# Tuning a nanobody against a helix-turn-helix protein

The binder covered a patch of short helices and loops on a helix-turn-helix domain-containing protein from Pseudomonadota, where leucine and valine side chains lay between charged residues. All binding effects below, like the structures, came from computer prediction, not laboratory measurement.

Target: MARGHAQRGNDADLLALADTVRAARTDANLTQADLALVSGVGRDTIIALENGRPGVSLGSALRVLKGLGLTLAPVPRR

Starting nanobody: QVQLVETGGGLVQPGGSLRLSCTASGFTLSTNTNTWYRQAPGKQRELVAVIGPNDDLINYTDSVRGRFTISRDNTKNMVYLQMNSLKPEDTAVYYCNVIGNSSWGQGTQVTVSS

The predicted pose of the binder on its target:
């Protein structure tokens, strides 16, 4: 288990995505291990994503969102 | 109204097989991530198997991998769990659901006993 994946990131957009993933997962009554099964990614990837880490691949993030019934869409910055 | 109905449980000997069925009314199963969970007495409900939208992302918890097979029949709006090589530790009430739905069916009892 990689300890760096549990370290909080500092990018506001990644942290907002992390909070969305965590909320959706907990609303579905899933553990992080459950979400790893649902999305077909490693548990360390879930931990990193839910901590806003910058090293999570876009492909992995999209698989996690798909498993939760979510998607990504770019929006304009204000 | 959303309803989930699980059927196909029963009493079997170790090594036996059962096929569980899940039907849903009020939504389409094929566009959702469908799940099977189980809950043994005194334990937390645990995820057992998943099948993603359009039969994408099939996965299992380690304790059932190679023995259980999840599948979906989209024309009947049904999901199945084929359970082979059953063990006493598989004894539980089995529930189906979809990710994001907080309502549960009554489940179907599976008992594996010699």
């Amino acid at each position: 288990m990689a300890r760096g994946h549990a370290q909080r990131g500092n990018d506001a957009d990644l942290l907002a995505l992390a909070d969305t993933v965590r909320a959706a997962r907990t609303d579905a009554n899933l553990t992080q291990a459950d979400l790893a099964l649902v999305s077909g990614v490693g548990r360390d990837t879930i931990i990193a994503l839910e901590n806003g880490r910058p090293g999570v691949s876009l492909g992995s993030a999209l698989r996690v969102l798909k498993g939760l019934g979510l998607t990504l869409a770019p929006v304009p910055r204000r | 109204q959303v309803q989930l109905v699980e059927t196909g449980g029963g009493l079997v000997q170790p090594g036996g097989s059962l096929r569980l069925s899940c039907t849903a009314s009020g939504f389409t199963l094929s566009t959702n991530t469908n799940t099977w969970y189980r809950q043994a007495p005194g334990k937390q409900r645990e995820l057992v198997a998943v099948i993603g939208p359009n039969d994408d992302l099939i996965n299992y918890t380690d304790s059932v991998r190679g023995r259980f097979t999840i599948s979906r029949d989209n024309t009947k709006n049904m999901v199945y769990l084929q359970m082979n090589s059953l063990k006493p530790e598989d004894t539980a009430v089995y529930y189906c659901n979809v990710i994001g739905n907080s309502s549960w069916g009554q489940g179907t009892q599976v008992t594996v006993s010699s």

Numbering is sequential along each chain, not by an antibody scheme. "The parent" means the best design at the time of each trial.

## CDR2 and the target's L37 to G40 stretch

The first trial, L57D, replaced a binder leucine that rested against target S39. The variant was predicted to be neither stronger nor weaker than its parent. D57 formed a salt bridge with target K66, perhaps just offsetting the lost packing, and the edit was not kept.

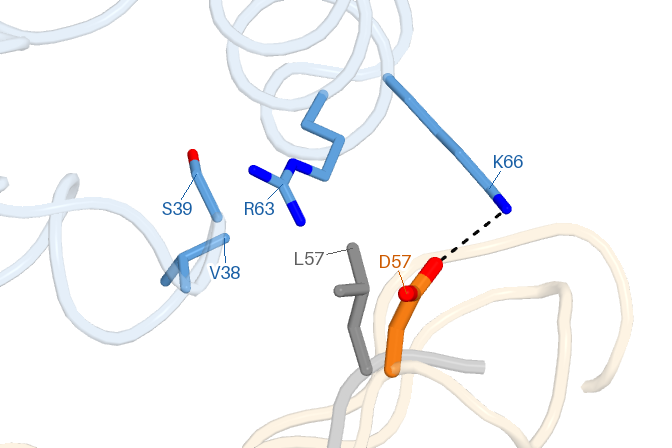
L57D near target S39, R63 and K66, with the old side chain gray, the new one orange and target residues blue. Each close-up shows one of several predicted models, with close polar atoms joined by dashes; the text counts only contacts that most of the models share.

L57F put an aromatic ring in place of that same leucine beside target S39. Introducing it left predicted affinity unchanged. F57 reached target V38 as well as S39, but the position seemed indifferent to extra hydrophobic surface, so leucine stayed.

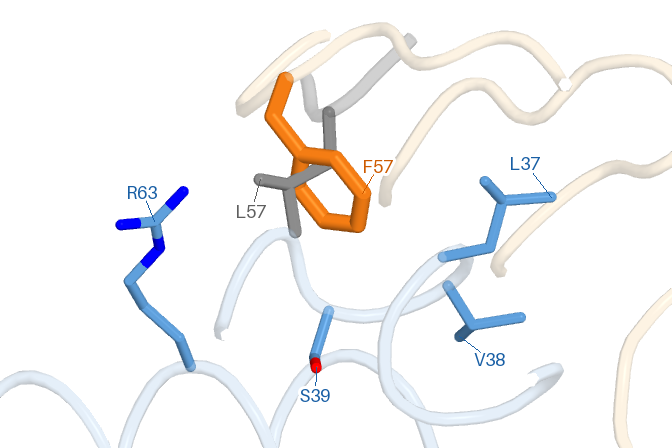
L57F with target L37, V38, S39 and R63.

V50W+L57N+N59W changed three CDR2 residues. V50 had packed on target V38 and L57 on S39, while N59 lay against target L37 and hydrogen-bonded to its backbone. The result was a large decline in predicted binding. No reliable docked arrangement emerged. Two tryptophans may have crowded the interface, though this trial could not single out any edit.

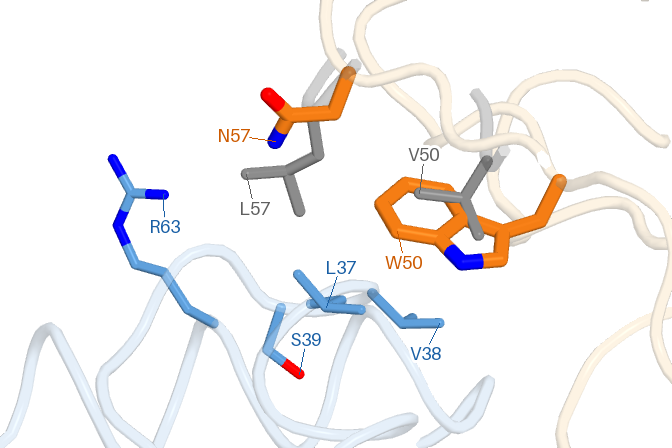
V50W and L57N with target L37, V38, S39 and R63.

N54D altered a CDR2 residue that had no consistent contact with the target. When it was introduced, predicted binding improved, and this variant became the parent. D54 made no consistent contact either, although binder L57 now reached target G40. Extra negative charge might have suited the target's basic K66 and R63, but the contacts did not really explain the gain.

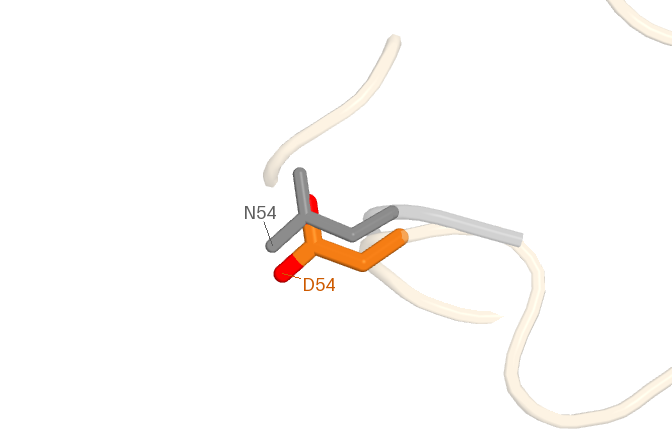
N54D, with no target residue close enough to be drawn.

## CDR1 and CDR2 around target V38 and G67

T33F replaced a CDR1 threonine that hydrogen-bonded to the backbone of target G67. With it in place, the binder matched the parent in predicted binding. F33 packed against target V38, K66 and G67. Meanwhile, the binder's framework Y37 lost its hydrogen bond to the target A28 backbone and its contact with L30, and binder I99 left target L68. Gains and losses may have cancelled, and threonine stayed.

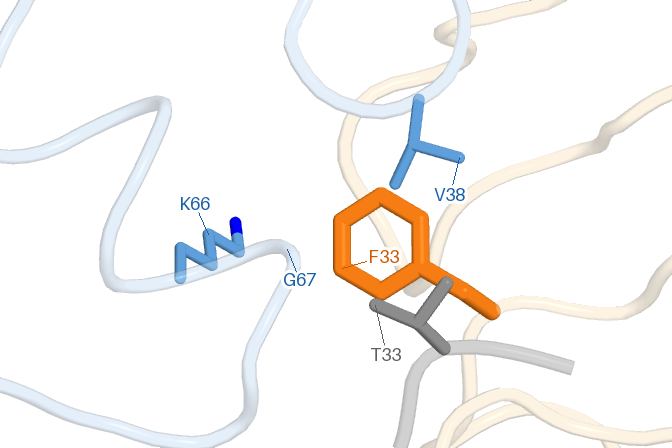
T33F with target V38, K66 and G67.

T33D+P53A+N59I changed the binder's two hydrogen-bond partners for the target G67 and L37 backbones, plus the proline lying against target K66. This variant was predicted to be a much weaker binder than the parent. The model could not place it with confidence. Disturbing three contacts together was plausibly too much, but their individual costs remained unknown.

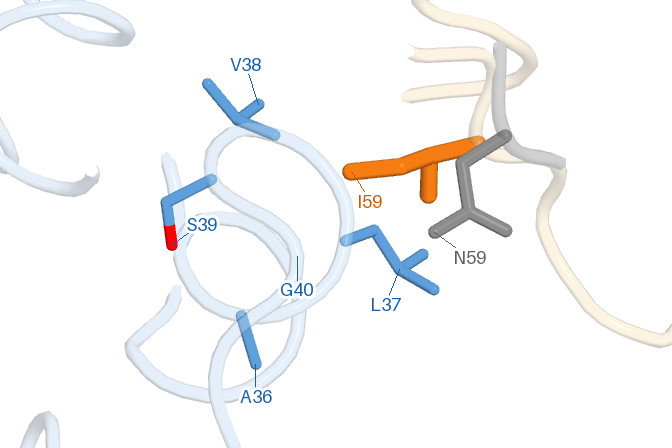
N59I near target L37, V38 and S39, with the variant laid onto the earlier design's pose.

V50Y changed only the binder valine that sat against target V38. Introducing it sharply decreased predicted affinity. No dependable binding mode remained, suggesting that this spot had no room for an aromatic ring. The same problem could have accounted for the earlier variant containing V50W.

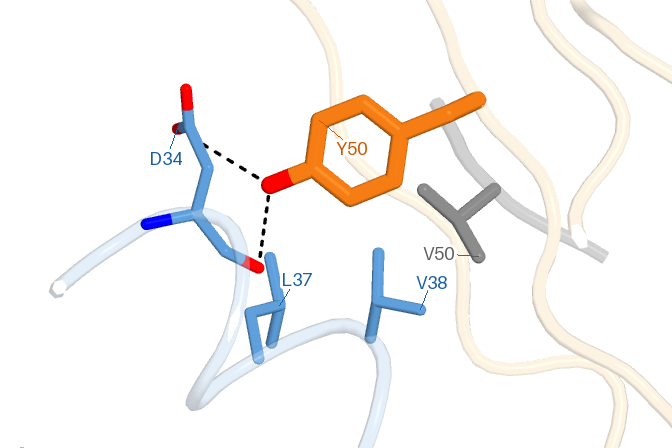
V50Y with target D34, L37 and V38.

T33I+L57R+N59V replaced the threonine bonded to target G67, the leucine now spanning target V38, S39 and G40, and the asparagine bonded to target L37. Together they gave no shift in predicted binding, and none was kept.

The binder settled into a different pose. I33 packed on target V38 and G67, with a backbone-to-backbone hydrogen bond to G67. R57 lay against target L37, V38 and G40, and V59 against D34, L37 and V38. Binder Y37 moved from target L30 to A28 and V50 picked up L30, while binder L47 and P53 lost target D34 and K66, respectively. One set of contacts apparently substituted for another.

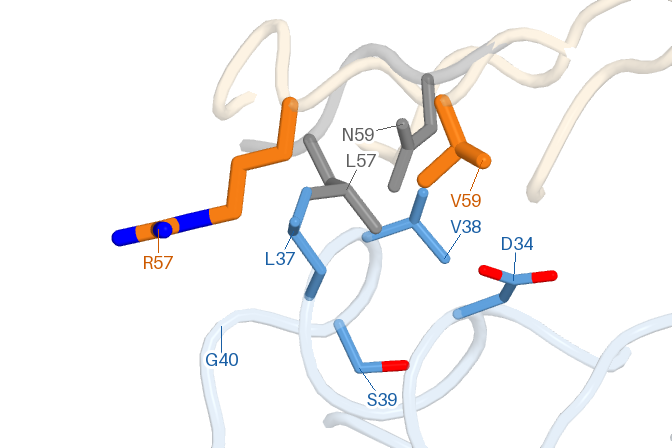
L57R and N59V near target D34, L37, V38 and G40, with the old binder laid onto the new pose.

## CDR2 and the target's charged residues

L57T shortened the binder side chain covering target V38 through G40. Predicted binding held steady when it was introduced. T57 only grazed that stretch and nearby L37 and R63, and binder Y37 lost its contacts with target A28 and L30. Packing at position 57 again seemed to matter little, and the parent was retained.

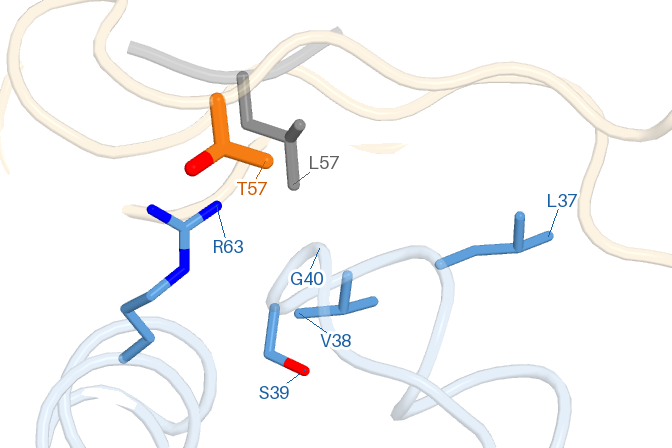
L57T with target V38, S39, G40 and R63.

N59R replaced the binder asparagine that packed on target L37 and bonded to its backbone. With arginine in place, the binder underperformed the parent in the prediction. R59 still touched target L37 and formed a salt bridge with D34, but the pose shifted. Binder Y37 and L47 left target L30 and D34 for N29, V50 gained L30, and binder D56 lost its salt bridge to target K66. Since the variant containing N59V had held level, the long, charged side chain was a likelier cause than the missing hydrogen bond alone.

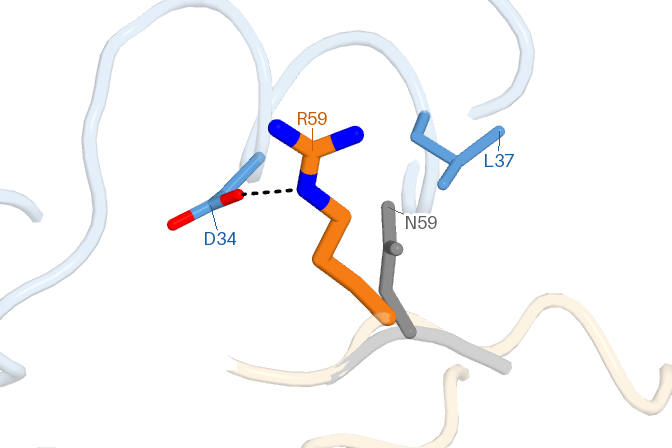
N59R with target D34 and L37, with the old binder laid onto the new pose.

D56G removed the binder side chain that formed a salt bridge with target K66. The variant was computed to bind neither more nor less strongly than the parent. G56 had no lasting contact, so the bridge probably contributed little, as is common for ion pairs exposed to water. Aspartate stayed.

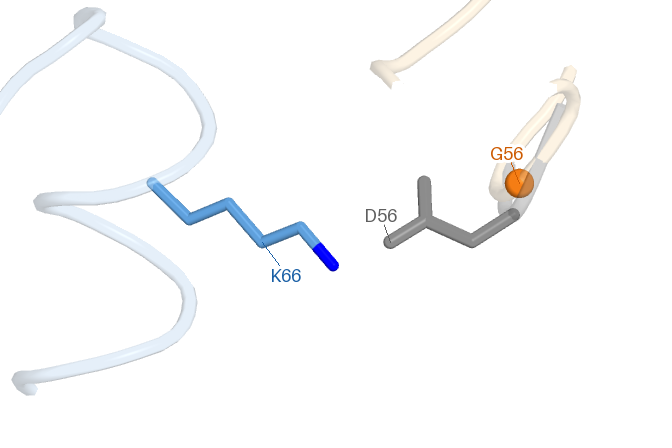
D56G with target K66.

## CDR3 and the neighbouring loops

P53K+N59R+I99V changed the proline against target K66, the asparagine against target L37, and a CDR3 isoleucine packed on target V38 and L68. Introducing the three decreased predicted affinity.

K53 found no stable partner, V99 kept only target V38, and R59 lay on target L37 and G40, close to the like-charged R63. Binder T33 lost its hydrogen bond to target G67, and Y37 lost A28 and L30. Added positive charge near a basic patch was a plausible cause, and N59R had already been unfavorable alone.

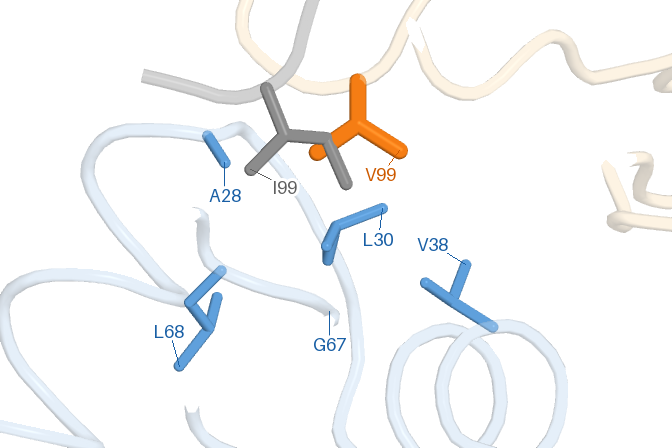
I99V with target L30, V38, G67 and L68.

L57D+I99V+S102L replaced the leucine along target V38 through G40, the isoleucine on target V38 and L68, and a CDR3 serine with no regular contact. The combination brought an improvement in predicted binding, and all three edits were carried forward.

D57 formed a salt bridge with target R63, V99 retained V38, and L102 packed against A28. Binder Y37 lost target A28 and L30, and D56 lost K66. The new hydrophobic contact and ion pair may have outweighed those losses. No edit could take sole credit, and L57D alone had been neutral in the starting design.

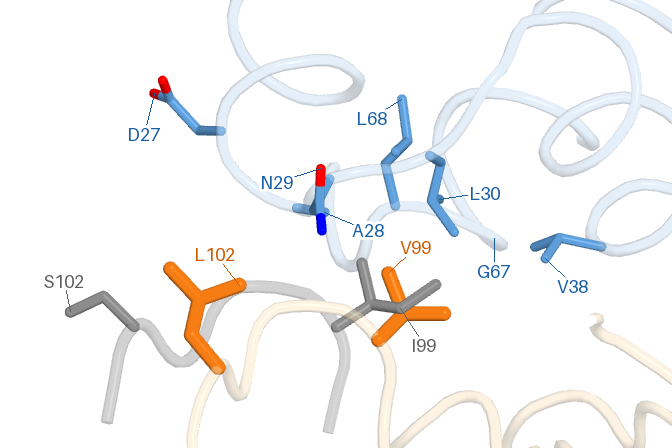
I99V and S102L with target A28, L30, V38 and L68.

## The hydrophobic contacts at target A28 and V38

T33F was tried again, in a parent whose T33 only brushed target V38, K66 and G67. When it was introduced here, predicted binding improved, making this the new parent. F33 packed against all three residues, just as before. The likely difference was that the T33 hydrogen bond and the contacts previously sacrificed by binder Y37 and I99 were already gone, so the ring added packing at little cost.

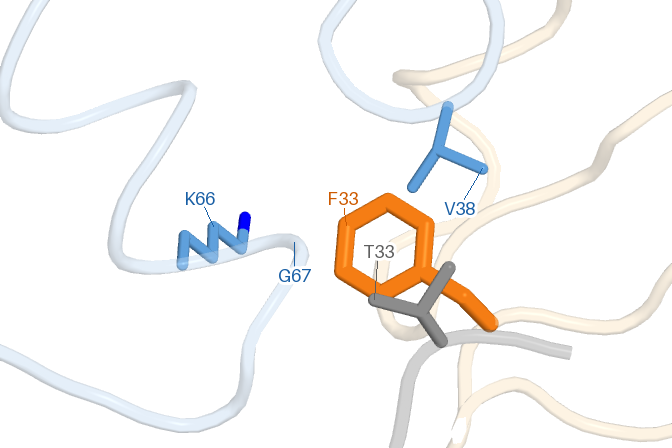
T33F in the updated parent, with target V38, K66 and G67.

G100K added a long side chain to a CDR3 glycine that lightly touched target A28. With it in place, the binder was predicted to underperform the parent. K100 found no consistent partner, while binder L102 lost target A28 and V50 lost target L37. Glycine may have allowed a loop shape that held L102 in position.

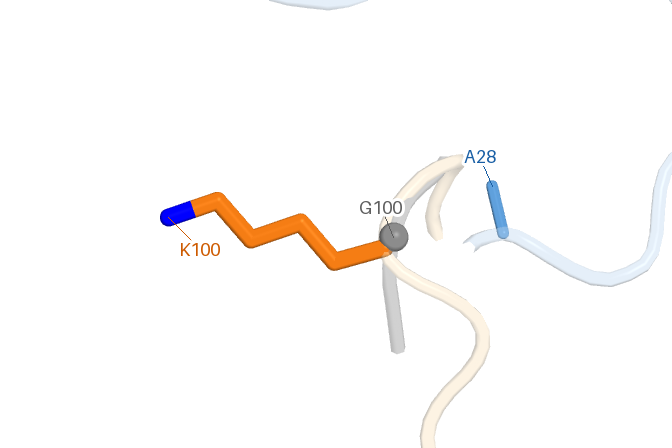
G100K with target A28.

V50P replaced the binder valine, now packed on both target L37 and V38. The variant was predicted to be far weaker than the parent. It had no convincing bound pose. Proline lacks a backbone NH and may have distorted the strand, so this position seemed to need valine's backbone behaviour as well as its compact shape.

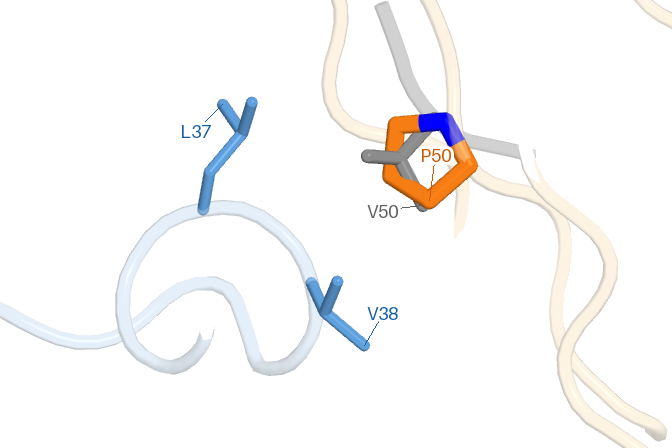
V50P with target L37 and V38.

## What this target wants from a binder

The best design carried T33F+N54D+L57D+I99V+S102L. It was predicted to bind far better than the starting nanobody, with a confidently modelled interface.

Best design: QVQLVETGGGLVQPGGSLRLSCTASGFTLSTNFNTWYRQAPGKQRELVAVIGPDDDDINYTDSVRGRFTISRDNTKNMVYLQMNSLKPEDTAVYYCNVVGNLSWGQGTQVTVSS

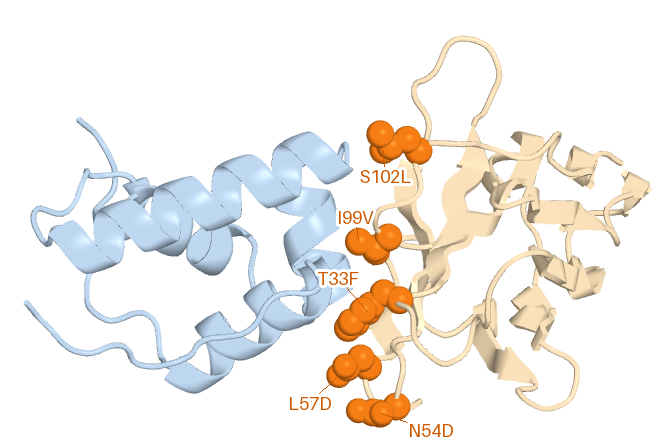
The whole final complex, with the target pale blue, the binder pale orange and side chains differing from the start as orange spheres.

The predictions favored a hydrophobic centre over target L37 and V38, built from binder F33, V50, V99 and framework L47, which also touched target D34. Position 50 suited compact valine, while an aromatic ring at 33 helped only in the later background. Binder N59 supplied a hydrogen bond to the target L37 backbone. L102 extended the packing to target A28, with glycine preferred over lysine at 100.

At the basic edge, the predictions favored an acidic CDR2. In the final model, binder D54 and D57 both formed salt bridges with target K66, and P53 packed against it. The particular pairings varied between designs, and position 57 tolerated several chemistries, so overall charge may have mattered more than any one bridge.

The changes to avoid, according to the predictions, were aromatics or proline at binder position 50, arginine at 59 and lysine at 100.